The surface this antibody Fv covered on its target, a DUF2922 domain-containing protein from Eubacteriales, ran across a helix, the strands beside it and the adjoining loops. All the complexes here were modeled, so both the structures and the binding outcomes are predictions rather than measurements.

Target: MKEKRLLMTFKNTLGNSFTITVDNPREDLQEQEIIDAMNLIKDKNIFQPKGYDIAQCVSAKVVDSTTTEYDLEV

Starting Fv: VH: QVQLVQSGAEVKKPGASVKVSCKAFGYTFTSHRMHWVRQAPGQGLEWVGWISPKSGNTNYAQKFQGRVTMTRDTSISTAYMELSRLRSDDTAVYYCARMYELYPSIPYFDYWGQGTMVTVSS VL: DIQMTQSPSSVSASVGDRVTIACRASQSNPFPPNWYQQRPGKAPQLLIYALDDLASGVPSRFSGSGSGTDFTLTINSLQPEDFATYYCQQYLGGRVTFGGGTKLEIK

Backbone model:
Amino acid sequence: MKEKRLLMTFKNTLGNSFTITVDNPREDLQEQEIIDAMNLIKDKNIFQPKGYDIAQCVSAKVVDSTTTEYDLEV
Amino acid sequence: QVQLVQSGAEVKKPGASVKVSCKAFGYTFTSHRMHWVRQAPGQGLEWVGWISPKSGNTNYAQKFQGRVTMTRDTSISTAYMELSRLRSDDTAVYYCARMYELYPSIPYFDYWGQGTMVTVSS
Amino acid sequence: DIQMTQSPSSVSASVGDRVTIACRASQSNPFPPNWYQQRPGKAPQLLIYALDDLASGVPSRFSGSGSGTDFTLTINSLQPEDFATYYCQQYLGGRVTFGGGTKLEIK
């Protein structure tokens, strides 16, 4: 099973880090689109994780994972 | 210019299956996810799931997992939704809707099909 | 999945009134909500996206606002063409949730 996740890392106004995850991101995402999405989340300011505003967009990564399951009838 | 045209109304008995089609015009069919949303008479909108026409990957609402299958034929720009083991409470108008993703953070439905009425009655 | 609770389920108001429709999410979501208008017998149409951005052709009497889990659609000077049902919508984790809808009836 192949799964793709976009992980966007932010800091709040106290300097605490947190990560927002997007499952099944577009295959053709460009770096600028990710930057723009992170800035929109910060600037719309509808989300205050741990009670504090988002202060900084820190980093992003796409994680591509493959899960292999073995059906062991014993 | 963008247009989504759905198949005609269906009358089914409980236990049967229905397959609704949605043909896309006026854009590159593989460029946008296609969603299905239903609306029972006098009720609100209920999301059923989506298909990526490019990859064929799907994501279904938990309520429909195991009963819905979404497919597509890219050669004729058509998406399909099949719902099995129909019940009377599956009676609804079924819409296809194109998702526009400006960025991963603000997707919205910019074009909708005209709807397909599916009636399930004994 | 996020639950979206929309209130009121219906409202009756006069032309020129200010109408406010509320939508509450069951959990905080960093992705801003959208609003749709559905006129009788028609498919829904996008009204507001990304919390507070008006879709093309939508009059400025419509506005969206909110933060956390509480979101609001406001119509500042109700017109006869605003007779419709309004839905909020969220997107999280590749999944979509609509509010239950608010039917606006104009006296």

Numbering is sequential along each chain, not by an antibody scheme. Binder residues are marked VH or VL, and the rest belong to the target. Each mutant was built on, and compared with, the best design up to that point, called the reference.

The first mutant changed VL proline 30 to arginine in CDR-L1, where the proline lay against target Ile20 and Phe47. The prediction was that this would render the binder far less potent. No reliable pose emerged, so the new contacts were unknown, but a long, charged side chain was probably a poor substitute for a compact ring on that nonpolar patch.

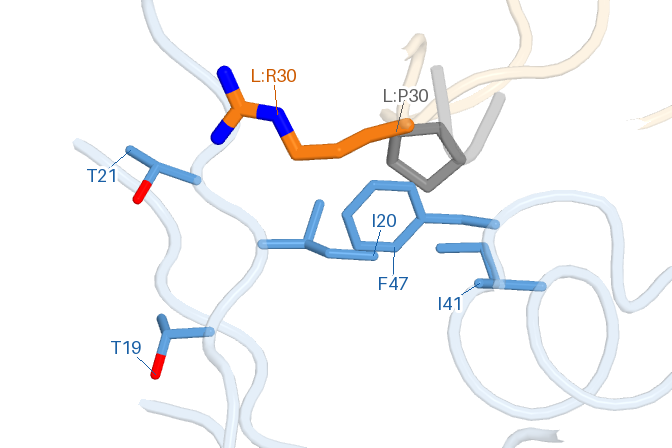
VL proline 30 (gray) to arginine (orange), with target Thr19, Ile20, Thr21, Ile41 and Phe47 in blue. Only one of the repeated predictions is pictured each time, with dashes for its possible hydrogen bonds; a bond that most other predictions lack is treated as absent in the text.

Next came VL leucine 51 to isoleucine, at a CDR-L2 position touching Ile46. The result was a looser predicted binder than the reference. Isoleucine kept Ile46 and added Lys44, but CDR-H3 lost contacts with Arg26, Leu29 and Ala37. Branching closer to the backbone may have nudged the whole Fv.

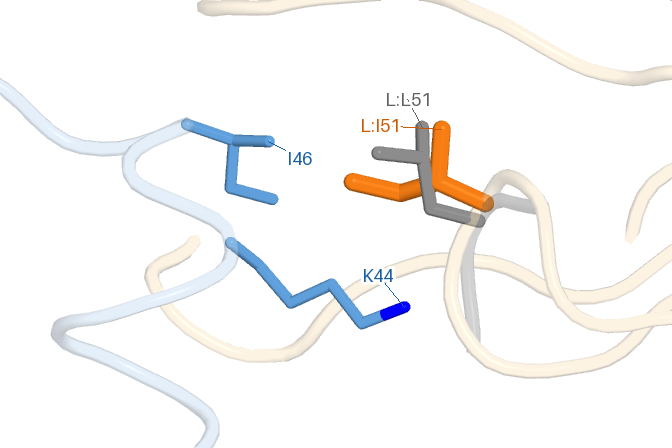
VL leucine 51 to isoleucine, beside target Lys44 and Ile46.

In CDR-L3, VL glycine 93 to phenylalanine replaced a residue that only grazed Asp23. Binding was expected to decrease. The ring reached Thr21, and VL Pro32 picked up Lys44, but VH Tyr103 left Ala37. The added bulk, or the loss of glycine's flexibility, perhaps cost more than the new contacts returned.

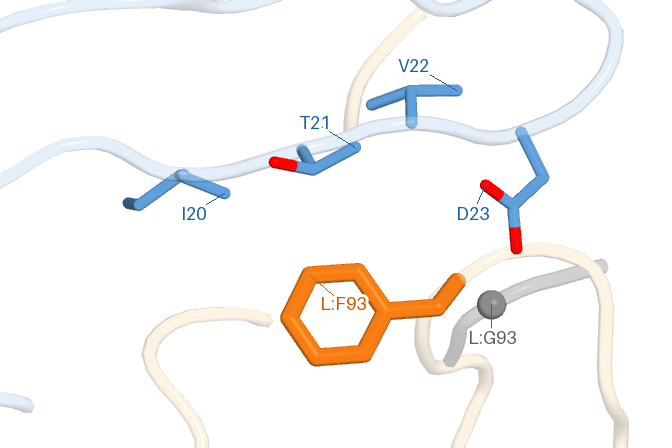
VL glycine 93 to phenylalanine, with target Ile20 through Asp23.

VH tyrosine 103 to phenylalanine removed the hydroxyl from a CDR-H3 ring resting on helix residues Glu33, Asp36 and Ala37. This swap had a roughly neutral influence on modeled binding. Phenylalanine held Asp36 and Ala37 but not Glu33, and VH Glu101 slipped off Arg26. In this setting the ring apparently did most of the work.

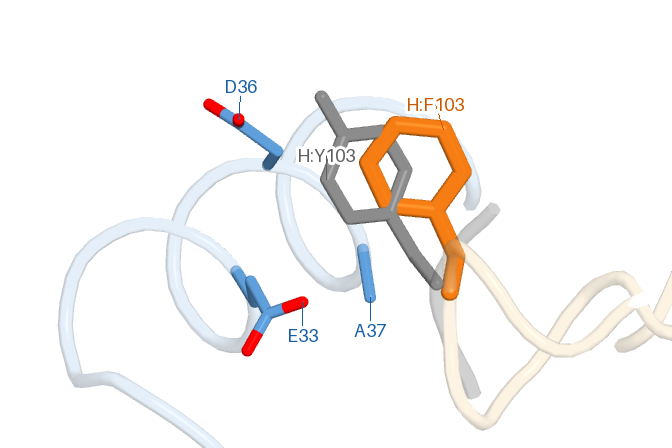
VH tyrosine 103 to phenylalanine, with target Glu33, Asp36 and Ala37.

VL tyrosine 91 to serine altered a CDR-L3 residue with no consistent target contact. Predicted affinity improved, and this mutant became the reference. Serine made no lasting contact either, and VH Ser105 lost its contact with Ile41, so the contacts did not explain the gain.

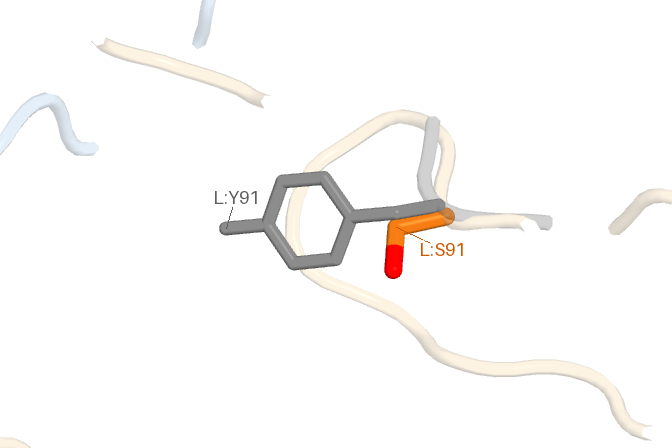
VL tyrosine 91 to serine, with no target residue near enough to draw.

On that background, VL proline 30 to serine revisited the ring lying on Ile20 and Phe47. The binder came out far less potent in the prediction and could not be placed with confidence. Since serine is small and uncharged, the likelier problem was the loss of proline's nonpolar surface or its restraint on the loop.

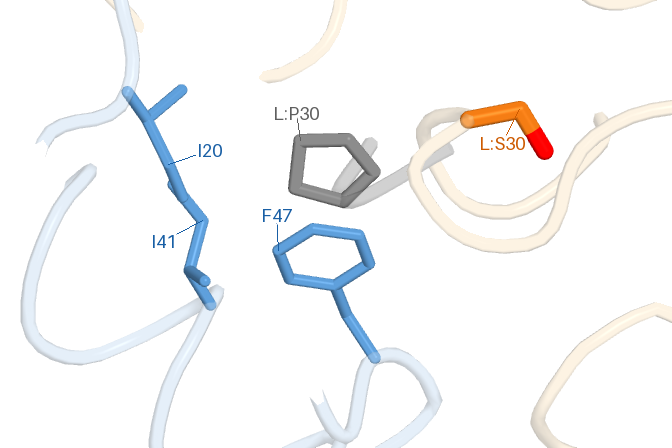
VL proline 30 to serine, overlaid on the earlier design's pose near target Ile20, Ile41 and Phe47.

One mutant combined VH isoleucine 106 to leucine, VL serine 28 to arginine and VL aspartate 52 to glutamate. The isoleucine had touched Leu40, the serine had touched Phe47, and the aspartate had formed a salt bridge with Lys44. Together they gave a looser computed binder. Arginine stayed on Phe47 and added a hydrogen bond to its backbone, glutamate kept the salt bridge, and leucine only skimmed Leu40. Poorer packing there was a plausible cause, though no single swap could be blamed.

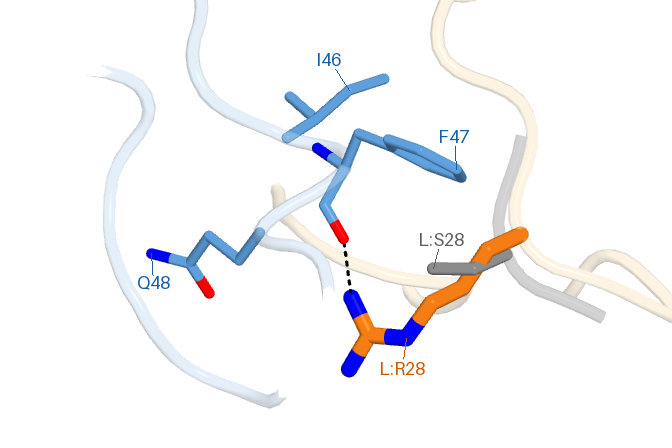
VL serine 28 to arginine, with target Ile46, Phe47 and Gln48.

VH serine 105 to glycine trimmed a CDR-H3 side chain that by then had no regular partner on the target. Binding was expected to increase greatly, and the swap joined VL Ser91 in the reference. Glycine itself merely brushed Val22, but neighboring VH Pro104 gained Glu33 and VL Leu51 gained Lys44. Having no side chain probably let the loop sit closer, or turn in a way that other residues resist.

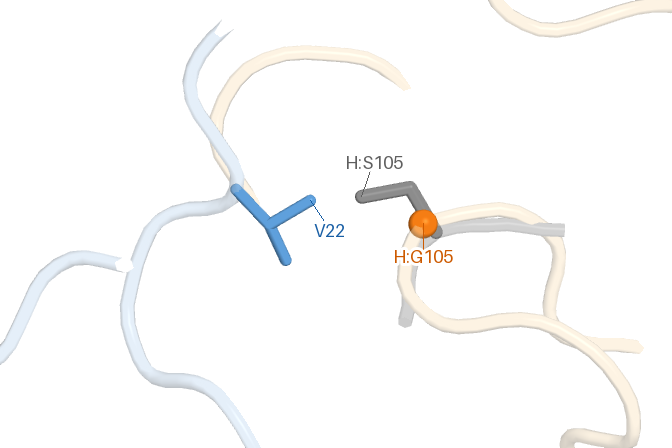
VH serine 105 to glycine, near target Val22.

VH glycine 105 to leucine then put a branched hydrophobic group where there had been only that faint touch on Val22. This strongly disfavored modeled binding. Leucine reached Leu6, Met8, Val22 and Ala37, and VL Ser67 gained a hydrogen bond to Gln48. However, VH Pro104 lost Leu6 and Ala37, and VL Pro32 lost a contact it had acquired with Ile46. The leucine seemed to make its contacts by displacing its neighbor.

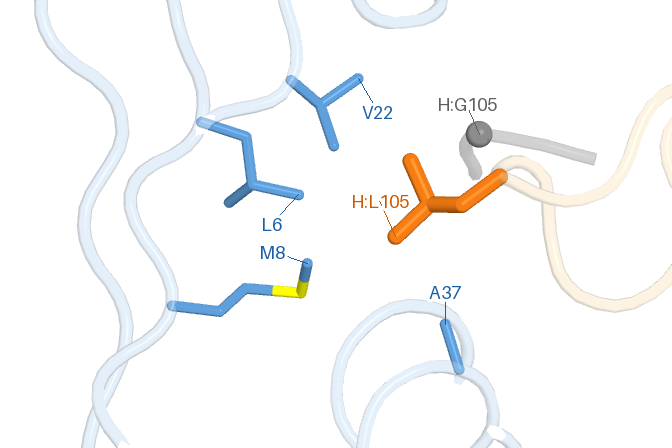
VH glycine 105 to leucine, among target Leu6, Met8, Val22 and Ala37.

VL proline 30 to aspartate placed an acid at the contact with Ile20 and Phe47. Predicted affinity was sharply reduced, and there was no trustworthy pose to inspect. A carboxylate is costly to bury against nonpolar groups, which may have compounded the loss of the ring.

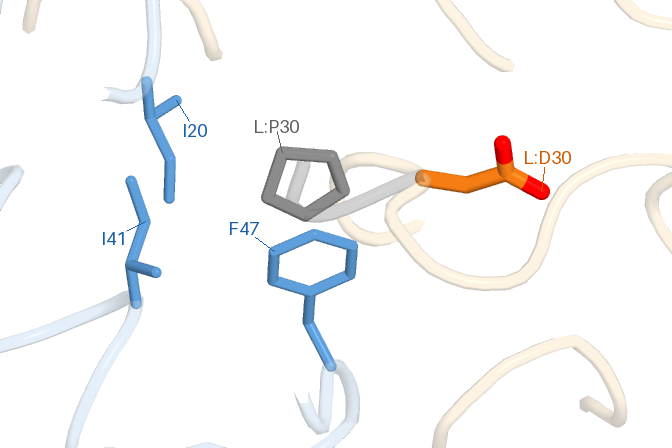
VL proline 30 to aspartate, overlaid on the earlier design's pose near target Ile20, Ile41 and Phe47.

VL proline 30 to tryptophan offered those same two target residues a large aromatic group. In the model, it left the binder far less potent. Tryptophan kept both contacts and added Phe18 and Pro49. Nearby, VL Ser67 gained Ile46, while VL Pro32 lost it and VL Leu51 lost Lys44. Hydrophobicity alone was apparently not enough, which pointed to proline's shape and rigidity as what all four replacements lacked.

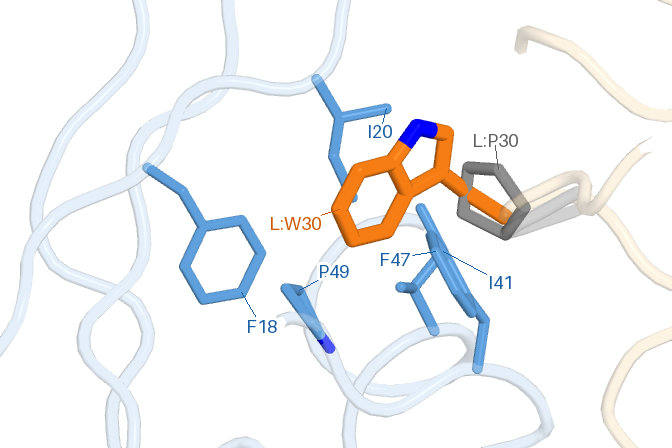
VL proline 30 to tryptophan, with target Phe18, Ile20, Ile41, Phe47 and Pro49.

VH proline 104 to methionine changed a CDR-H3 residue nestled among Leu6, Leu29, Glu33 and Ala37. The resulting binder was predicted to be much looser than the reference. Methionine kept the two leucines but traded the helix contacts for Val22 and Pro25. Although VL Ser67 hydrogen-bonded to Gln48, VH Trp50 lost Asn24, VL Phe31 lost Met8 and VL Pro32 lost Ile46. Such scattered losses suggested that the proline helped seat both chains.

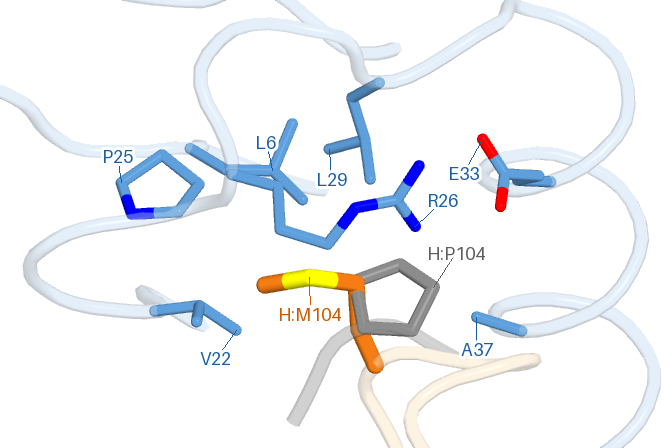
VH proline 104 to methionine, with target Leu6, Val22, Pro25, Arg26, Leu29, Glu33 and Ala37.

VH glycine 105 to phenylalanine brought a flat ring to the spot that grazed Val22. Binding was expected to fall steeply. The ring touched the same four residues as leucine had, and the hydrogen bond from VL Ser67 to Gln48 appeared again. Meanwhile VH Pro104 came off Leu6, VH Trp50 off Asn24 and VL Pro32 off Ile46. Filling this space again seemed to unsettle the surrounding fit.

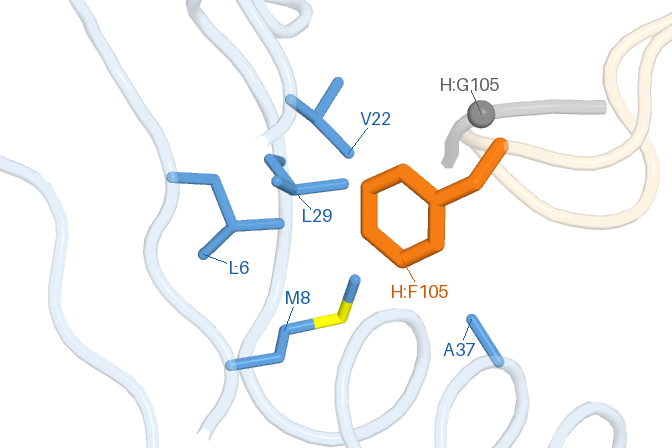
VH glycine 105 to phenylalanine, among target Leu6, Met8, Val22, Leu29 and Ala37.

VH tyrosine 103 to phenylalanine was tried again on the current reference, where the tyrosine lay along Asp36, Ala37 and Leu40. Here the swap disfavored predicted binding. All three contacts survived, but VH Glu101 lost a salt bridge with Arg26, and VL Pro32 lost Ile46. The Arg26 contact had gone both times, so the hydroxyl may have helped position the loop, mattering more once a salt bridge was at stake.

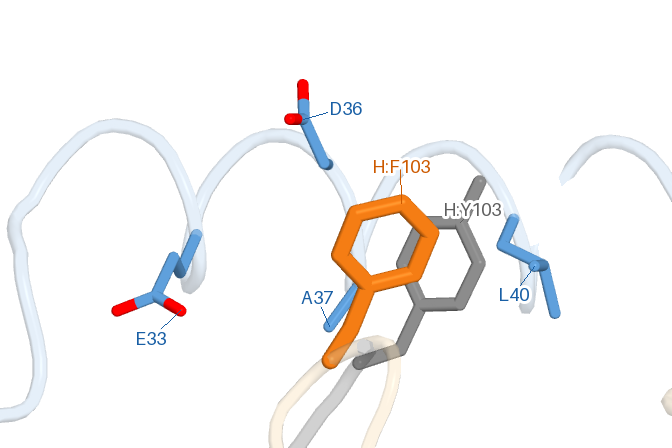
VH tyrosine 103 to phenylalanine, with target Glu33, Asp36, Ala37 and Leu40.

Another mutant combined VH proline 107 to tyrosine, VL asparagine 29 to isoleucine and VL leucine 92 to phenylalanine. The asparagine had lightly touched Ile46 and Phe47, and the other two had no persistent contact. Computed affinity improved, and all three swaps were kept. Tyrosine still had no steady partner, isoleucine grazed the same pair, and phenylalanine just reached Ile20 and Thr21. Elsewhere, VH Pro104 gained Ile34 and VL Ser67 gained Ile46, while VL Leu51 lost Lys44. The benefit may have come from better support of the loops, but it could not be assigned to any one swap.

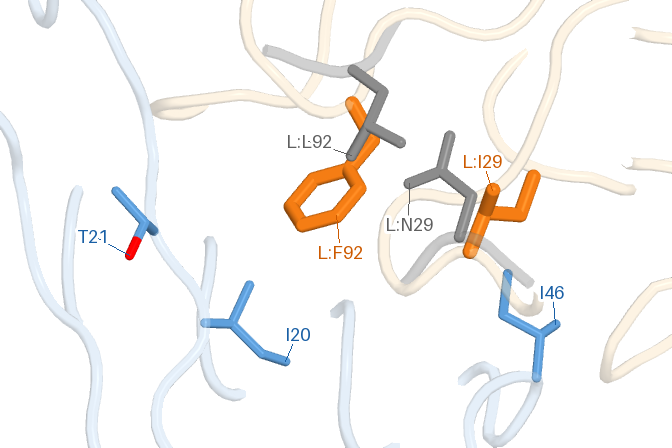
VL asparagine 29 to isoleucine and VL leucine 92 to phenylalanine, with target Ile20, Thr21 and Ile46.

That mutant was the best overall, with a confidently modeled interface and far better predicted binding than the start. It carried VH Gly105 and Tyr107, along with VL Ile29, Ser91 and Phe92.

Final Fv: VH: QVQLVQSGAEVKKPGASVKVSCKAFGYTFTSHRMHWVRQAPGQGLEWVGWISPKSGNTNYAQKFQGRVTMTRDTSISTAYMELSRLRSDDTAVYYCARMYELYPGIYYFDYWGQGTMVTVSS VL: DIQMTQSPSSVSASVGDRVTIACRASQSIPFPPNWYQQRPGKAPQLLIYALDDLASGVPSRFSGSGSGTDFTLTINSLQPEDFATYYCQQSFGGRVTFGGGTKLEIK

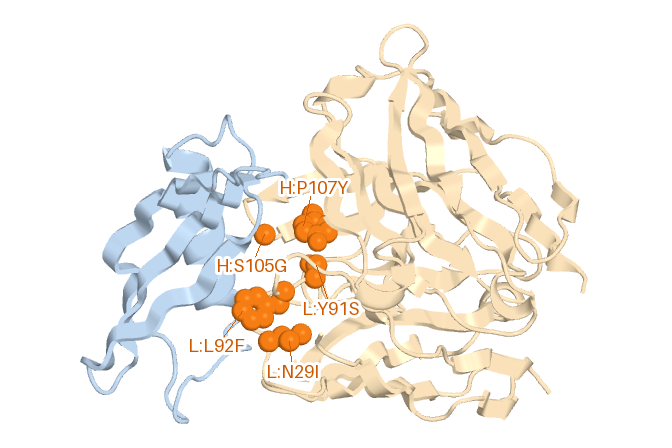
The final complex, with the target pale blue, the binder pale orange and the side chains that differ from the start as orange spheres.

For this target, the predictions favored compact nonpolar contacts presented by closely fitting loops. In CDR-H3, that meant VH Pro104 against Leu6, Leu29 and the helix, with glycine at VH 105 and tyrosine the safer ring at VH 103. In CDR-L1, it meant VL Pro30 on Ile20 and Phe47, beside VL Phe31 on Met8, Ile20, Val22 and Ile41. Leucine was preferred over isoleucine at VL 51 against Ile46, and VH Ile106 covered Leu40.

Polar contacts framed that core, though none was tested in isolation. VL Asp52 and Asp53 paired with Lys44, VH Glu101 paired with Arg26, and VH Arg33 and VL Gly68 hydrogen-bonded to the backbones of Asn24 and Ile46, respectively.

The predictions argued most strongly against replacing VL Pro30 or VH Pro104 and against adding bulk at VH 105, and they also disfavored phenylalanine at VL 93. A larger side chain that touched more of the target often came with lost contacts elsewhere and weaker predicted binding.